# Substitutions in a nanobody against an AraC-type helix-turn-helix protein

The target, a bacterial AraC-type helix-turn-helix protein: MSASSFHKHFRAVTSLSPLQFQKQLRLIEARRLMLAAGNTASSAAFAVGYESVPQFTREYRRMFGLPPARDMEAAKEKVRAAA

The starting nanobody: QVQLQESGGGLVQAGGSLRLSCAASGNISGIVMMGWYRQAPGKEREFVAGILSDGYTYYADSVKGRFTISRDNAKNTVYLQMNSLKPEDTAVYYCAVIRRVSSSPLDFLVYWGQGTQVTVSS

A model of the two together, with the target as the first chain:
Amino acid sequence: MSASSFHKHFRAVTSLSPLQFQKQLRLIEARRLMLAAGNTASSAAFAVGYESVPQFTREYRRMFGLPPARDMEAAKEKVRAAA
Amino acid sequence: QVQLQESGGGLVQAGGSLRLSCAASGNISGIVMMGWYRQAPGKEREFVAGILSDGYTYYADSVKGRFTISRDNAKNTVYLQMNSLKPEDTAVYYCAVIRRVSSSPLDFLVYWGQGTQVTVSS
Repeated sequence: MSASSFHKHFRAVTSLSPLQFQKQLRLIEARRLMLAAGNTASSAAFAVGYESVPQFTREYRRMFGLPPARDMEAAKEKVRAAA
Repeated sequence: QVQLQESGGGLVQAGGSLRLSCAASGNISGIVMMGWYRQAPGKEREFVAGILSDGYTYYADSVKGRFTISRDNAKNTVYLQMNSLKPEDTAVYYCAVIRRVSSSPLDFLVYWGQGTQVTVSS
């Protein structure tokens, strides 16, 4: 067992809410799918395990500050502004 | 295997500033997020700030406007600039790295630093 693997397991068990952390991972992955793979918000939400697009949108906004469509539009604006 | 080296913690008076750093080494391919969490005595570890592989930054509400996360891609190092510090910011701060390990959805490994103490006196 590597030291890195031991530290991950020990800390995850003792100090971090698994549910909150899992939610962050799902939302990070959904954002990548929309940016890199071209997924719609709905298809990204389902790909990471949401059964409700409205719930996904609320949680996405809470974490990233913008709903998914607005976040993708903001990413396009940054590309245009840099050109 | 990813190794994380944290630095920059310490004791500071309220209103002061500190800058944390965390350098990632080893197998750094597939990093999708680098960030900071913190844990005060008797509390759950909570999210502070994160930076995604495309440079997108996001923050816990309690630190927005006061903390800034940034990254030096050449060094695989993330920084947390902490301004206007409050006694409530007192905690052990942990660097976290999330690395994608396959094309399967949600196939991540999470790596944690050893933690660095930040103490804000009133």

All structures and outcomes here were computed, and none was tested by experiment. Residues are numbered sequentially along each chain, without an antibody numbering scheme.

The site was largely helical. The nanobody's framework met target S15, L16, F21 and Q24, while CDR1 touched target I28. CDR2 lay against target I28, R31, M63 and F64, and CDR3 ran across target F21, L25, R26, E29 and R32. Each step altered the current lead, initially the starting nanobody, and was compared with it.

## Step 1: F108R

F108R, in CDR3, was predicted to bind much worse. The phenylalanine had rested on target L25 and E29, and the variant could not be placed reliably. Although arginine can pair with glutamate, its charge may have been poorly accommodated beside the nonpolar leucine.

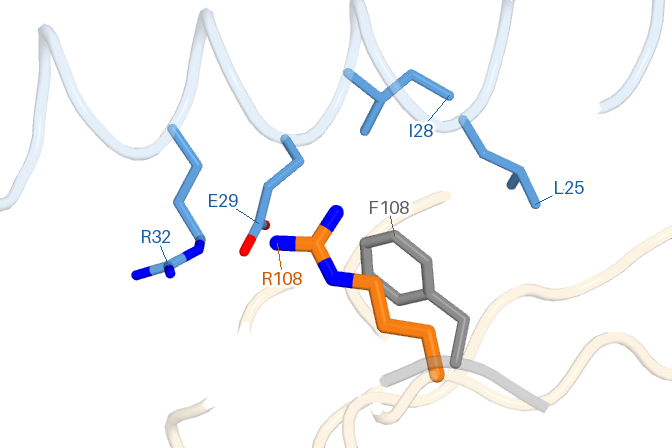
F108R on the earlier pose near target L25, I28, E29 and R32, with the old side chain gray, the new one orange and target residues blue. Each close-up shows one of several predicted models, with close polar atoms joined by dashes; the discussion ignores those that don't recur across predictions.

## Step 2: Y56N+R100S

Predicted binding fell sharply with Y56N+R100S, and no dependable pose emerged. In CDR2, Y56 had covered target R31 and F64 and hydrogen-bonded to the F64 backbone. In CDR3, R100 had formed a salt bridge with target E29 and leaned on R32. Both replacements were shorter, and either could have caused the loss.

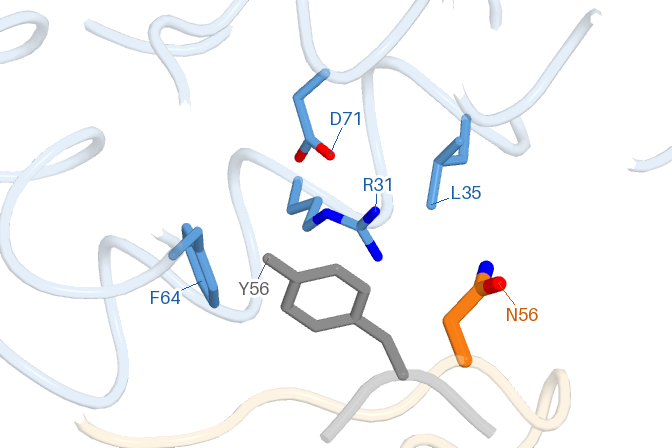
Y56N near target R31, L35, F64 and D71.

## Step 3: V32E+F108Y

V32E+F108Y was predicted to bind better and became the current lead. Y108 kept the ring's contacts with target L25 and E29 and added a hydrogen bond to E29. CDR1 position 32 stayed peripheral, grazing target R32 instead of I28.

The pose also shifted: binder Y37 and W112 left target L16, and binder L106 left target R26. The new hydrogen bond plausibly helped, but neither substitution could be credited alone.

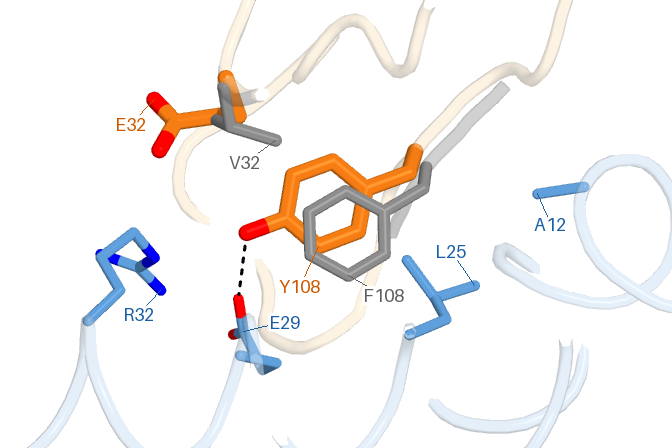
V32E+F108Y near target L25, E29 and R32, with the old binder laid onto the new pose.

## Step 4: M33L

The CDR1 substitution M33L was predicted to bind worse. Methionine had packed against target I28, which leucine only brushed. The longer, unbranched side chain probably reached that nonpolar surface more easily.

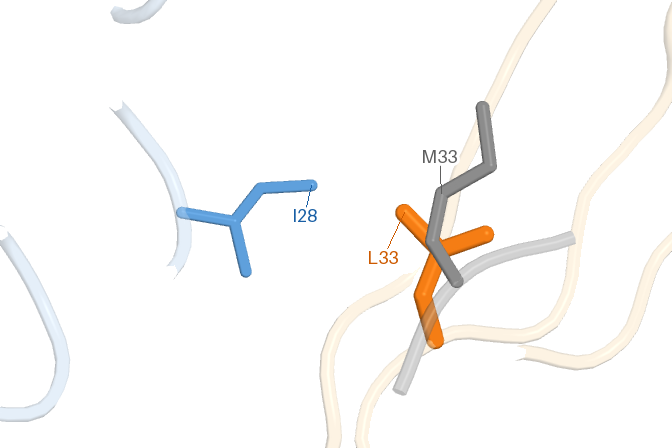
M33L beside target I28.

## Step 5: D54S+D107N

With D54S+D107N, the nanobody was predicted to bind far worse and had no trustworthy pose. D54 in CDR2 had formed a salt bridge with target R31, and D107 in CDR3 had lain against target H9. Losing the salt bridge was a likely cause, although two negative charges were removed together.

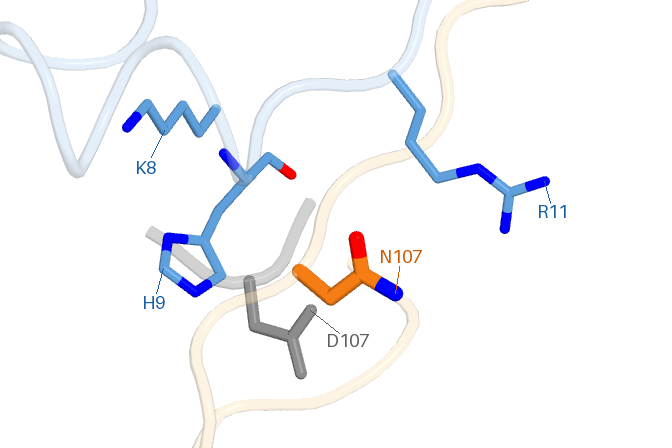
D107N near target K8, H9 and R11.

## Step 6: Y56F

Y56F improved predicted binding and was carried forward. Removing the hydroxyl cost the hydrogen bond to the backbone of target F64, but the ring stayed on R31 and F64 and also reached L66. Elsewhere, binder L106 lost contact with target V48. Nonpolar coverage apparently mattered more at position 56 than the hydrogen bond.

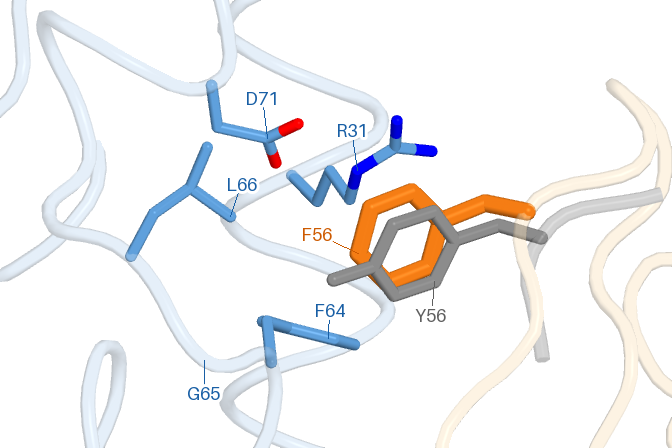
Y56F among target R31, F64, L66 and D71.

## Step 7: Y108D

Y108D was predicted to bind much worse, with no reliable placement on the target. Tyrosine had both packed against target E29 and hydrogen-bonded to it, whereas aspartate would probably repel it. Charges of both signs had now fared badly here.

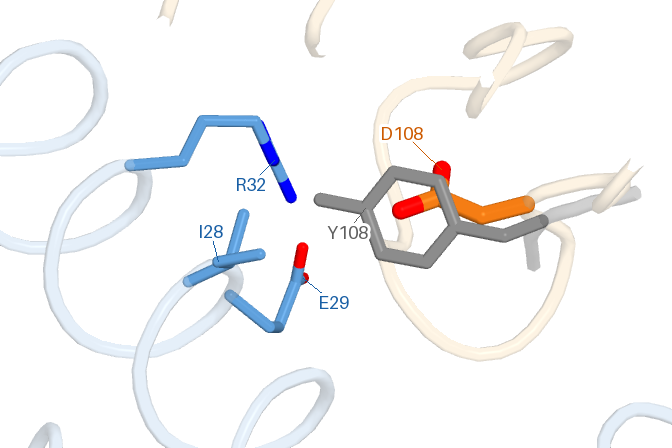
Y108D on the earlier pose near target I28, E29 and R32.

## Step 8: Y58F

Predicted binding was essentially unchanged by Y58F, so the current lead stayed. Either ring at this CDR2 position lay on target M63 and F64, suggesting that the hydroxyl contributed little.

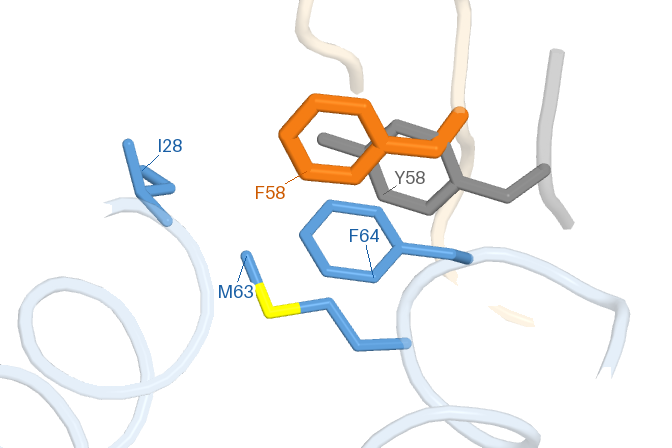
Y58F near target I28, M63 and F64.

## Step 9: I98V+Y108Q

The CDR3 pair I98V+Y108Q was predicted to bind about as well as the current lead and was not kept. The smaller valine held target L25 but lost F21. Glutamine exchanged tyrosine's contacts with target E29 for a hydrogen bond to the L25 backbone.

Binder L106 and L109 gained contacts with target V48 and R11, respectively, while binder E32 approached the like-charged target E29. Gains and losses may have cancelled. In this combination, position 108 managed without a ring.

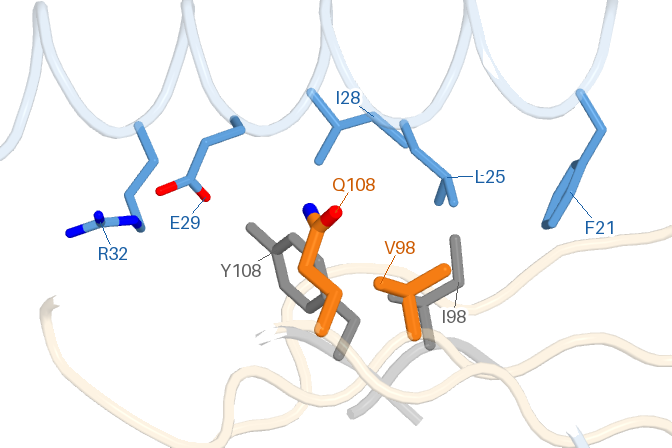
I98V+Y108Q near target F21, L25 and E29.

## Step 10: P105I

P105I, in CDR3, was predicted to bind better and joined the current lead. Proline had hardly reached target E29, whereas isoleucine packed against both E29 and A47. Framework Y37 also gained packing on target Q24. The branched hydrocarbon probably filled unused space, though removing proline may also have relaxed the loop.

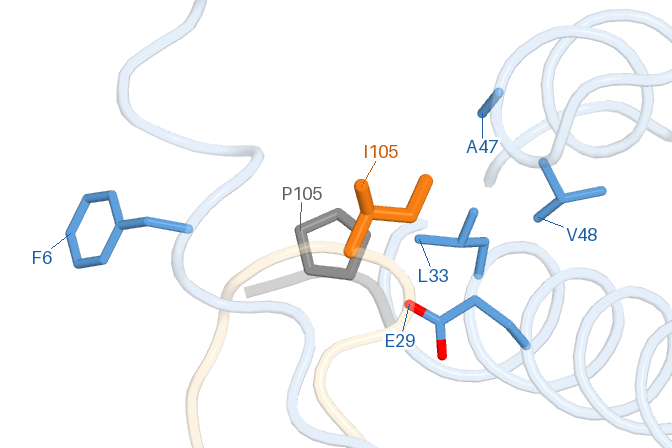
P105I near target E29, L33, A47 and V48.

## Step 11: L106Y

Predicted binding weakened with L106Y. Leucine at this CDR3 position had contacted target R26 and E29, with its own backbone hydrogen-bonded to E29. Tyrosine kept all of this, reached target F6, F10 and V48, and hydrogen-bonded to the V48 backbone. The contacts did not explain the decline, a reminder that touching more of a target need not help.

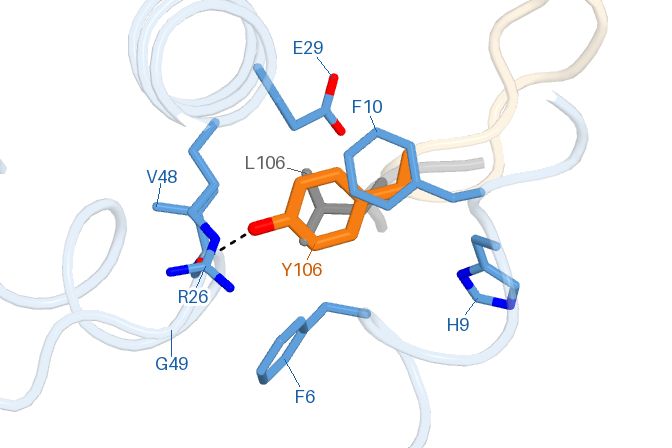
L106Y among target F6, F10, R26, E29 and V48.

## Step 12: S104N

S104N made no real difference to predicted binding and was set aside. Both residues at this CDR3 position only skimmed target E29. In the framework, W112 gained contact with target V13 while F47 lost target Q24.

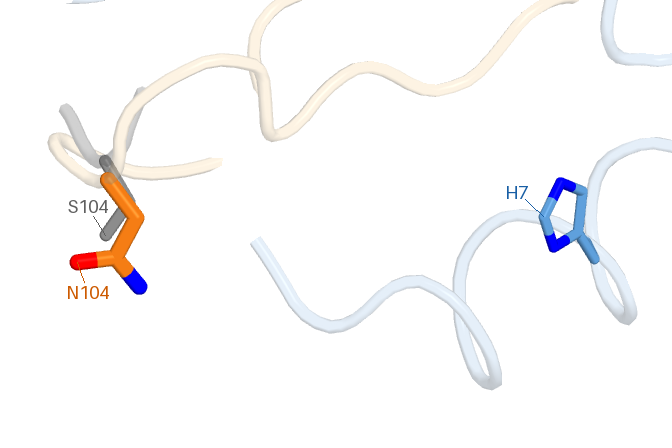
S104N near target H7.

## Step 13: D54I+S104Y

D54I+S104Y was predicted to bind far worse, leaving the pose uncertain. Isoleucine could not replace aspartate's salt bridge with target R31, and tyrosine added bulk where serine had made little contact. Both variants lacking D54 had fared badly, which pointed to the salt bridge, although each carried a second substitution.

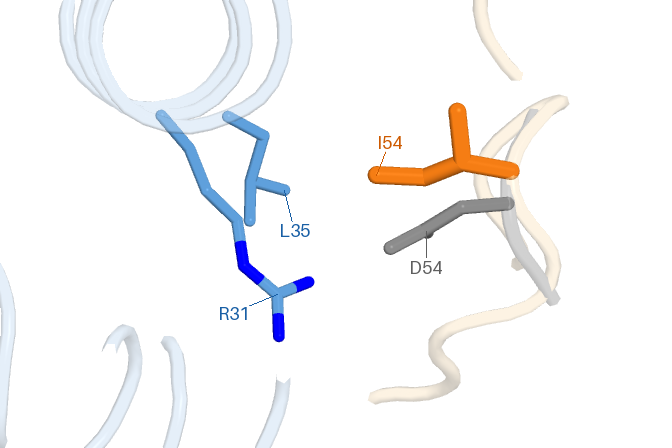
D54I near target R31 and L35.

## Step 14: R100K

R100K left predicted binding about level and was not adopted. By now, R100 lay against the like-charged target R32 without its original salt bridge to E29. Lysine restored that bridge but stayed close to R32. Binder E32 gained packing on target R32, and binder F47 lost target Q24. The two long, basic side chains seemed interchangeable.

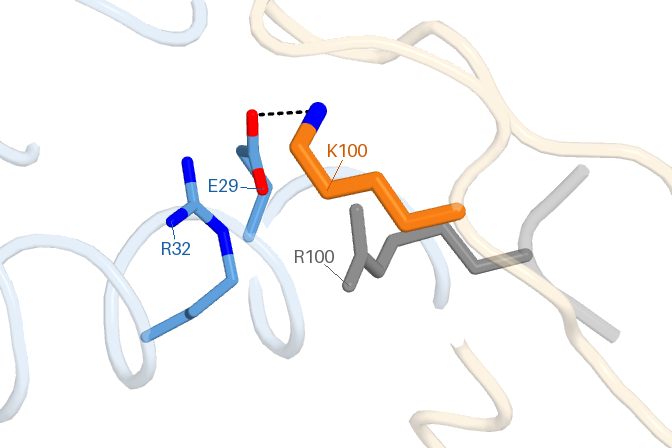
R100K near target E29 and R32.

## Step 15: S104V

S104V was also predicted to bind much like the current lead, which was retained. The pose shifted, but valine, like serine, scarcely touched target E29. The position seemed too peripheral for a small nonpolar side chain to help.

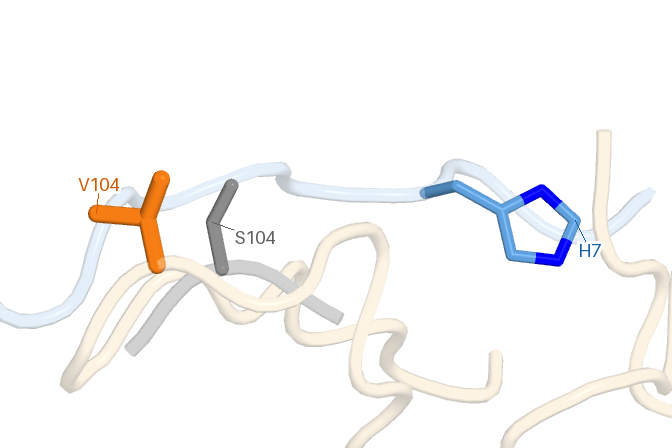
S104V near target H7.

## Step 16: L109K

Predicted binding held steady with L109K, and the current lead stood. Neither side chain at this CDR3 position made lasting contact with the target, which probably explained why the charge was tolerated.

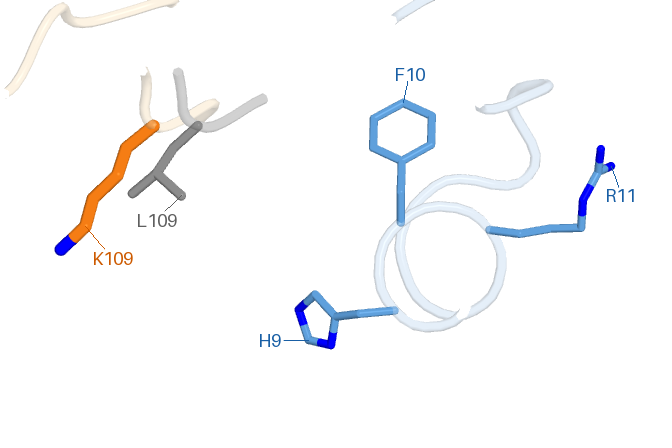
L109K near target H9, F10 and R11.

## Step 17: L52Y

L52Y, in CDR2, was predicted to bind much worse and yielded no convincing pose. Leucine had nestled among target I28, R31 and F64. A larger, rigid ring with a polar tip may not have fitted that space.

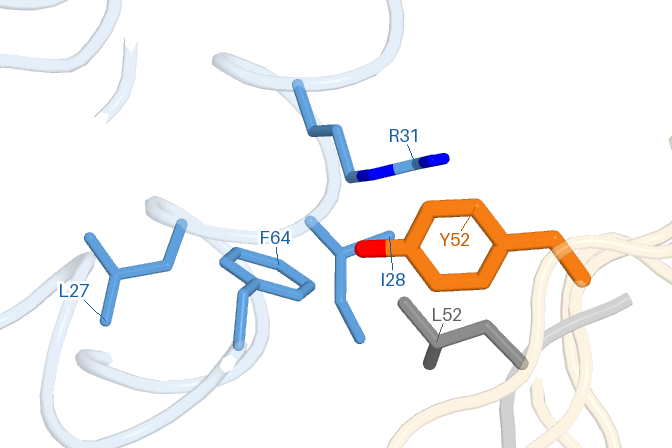
L52Y among target L27, I28, R31 and F64.

## Step 18: E32Q+Y58R

Predicted binding dropped steeply with E32Q+Y58R, and the pose could not be established. Binder E32 had only grazed target R32, while Y58 had covered target M63 and F64. Putting a charge on that nonpolar patch was the likelier cause, though it was not tested alone.

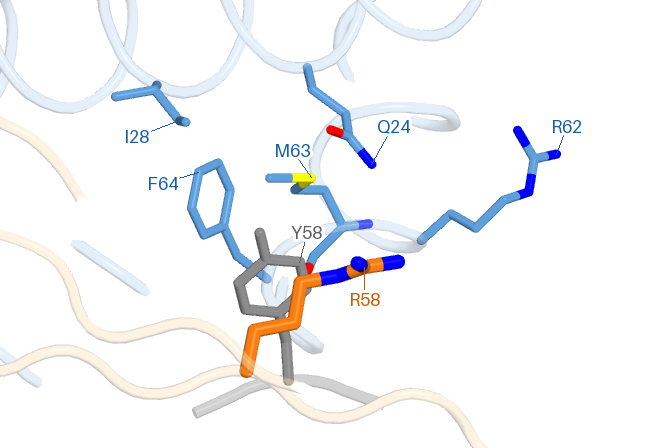
Y58R near target Q24, R62, M63 and F64.

## Step 19: R100Q+Y108F

R100Q+Y108F was predicted to bind worse. Glutamine stayed against target R32 and replaced the like-charge pairing with a hydrogen bond. Phenylalanine packed on target L25 and E29 but could not hydrogen-bond to E29, and the backbone of binder L106 lost its bond to E29 too. Those losses may have outweighed the gain, but the two substitutions could not be separated.

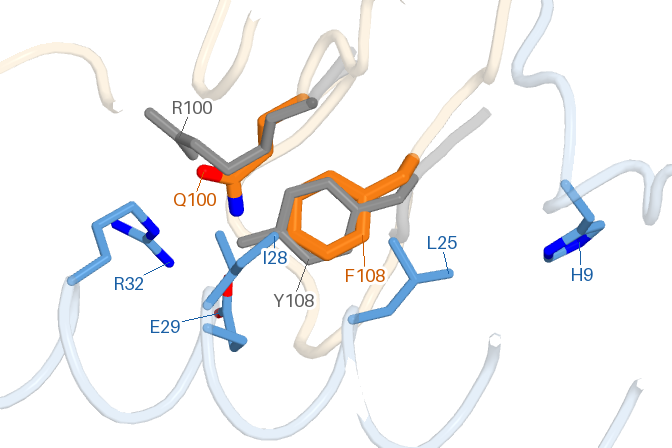
R100Q+Y108F near target L25, E29 and R32.

## The final design

The best design was the lead from step 10, carrying V32E+Y56F+P105I+F108Y. It was predicted to bind far better than the starting nanobody, and its interface was modelled with confidence.

Its sequence: QVQLQESGGGLVQAGGSLRLSCAASGNISGIEMMGWYRQAPGKEREFVAGILSDGFTYYADSVKGRFTISRDNAKNTVYLQMNSLKPEDTAVYYCAVIRRVSSSILDYLVYWGQGTQVTVSS

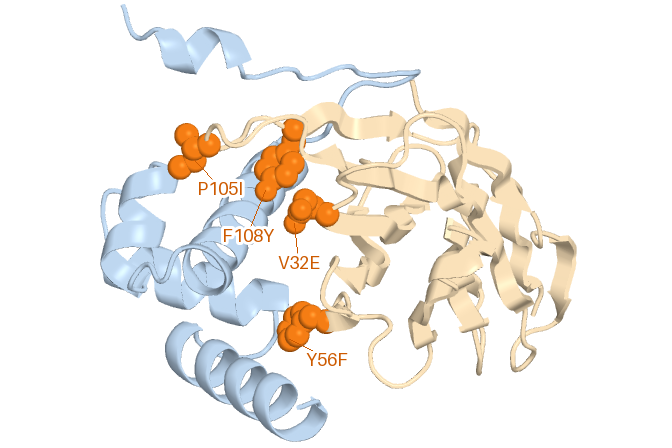
The final complex, with the target pale blue, the binder pale orange and the side chains that differ from the start as orange spheres.

## What this target wants from a binder

The predictions favored nonpolar coverage of target I28, M63, F64 and L66, using methionine at binder position 33, leucine at 52, phenylalanine at 56 and either phenylalanine or tyrosine at 58. They also supported keeping binder D54 opposite target R31, although only paired substitutions tested it.

Around target E29, they favored isoleucine at binder position 105, leucine at 106 and an uncharged side chain at 108, with hydrogen-bonding tyrosine in the best design. Arginine and lysine served equally at 100, while 104 and 109 tolerated substitution without gain. Binder I98 covered target L25, and the unvaried Y37, F47, V110 and W112 covered target F21 and Q24.

The predictions argued against a charge at binder position 108, tyrosine at 52 or 106, and leucine at 33. Less certainly, they argued against arginine at 58 and against losing the ring at 56.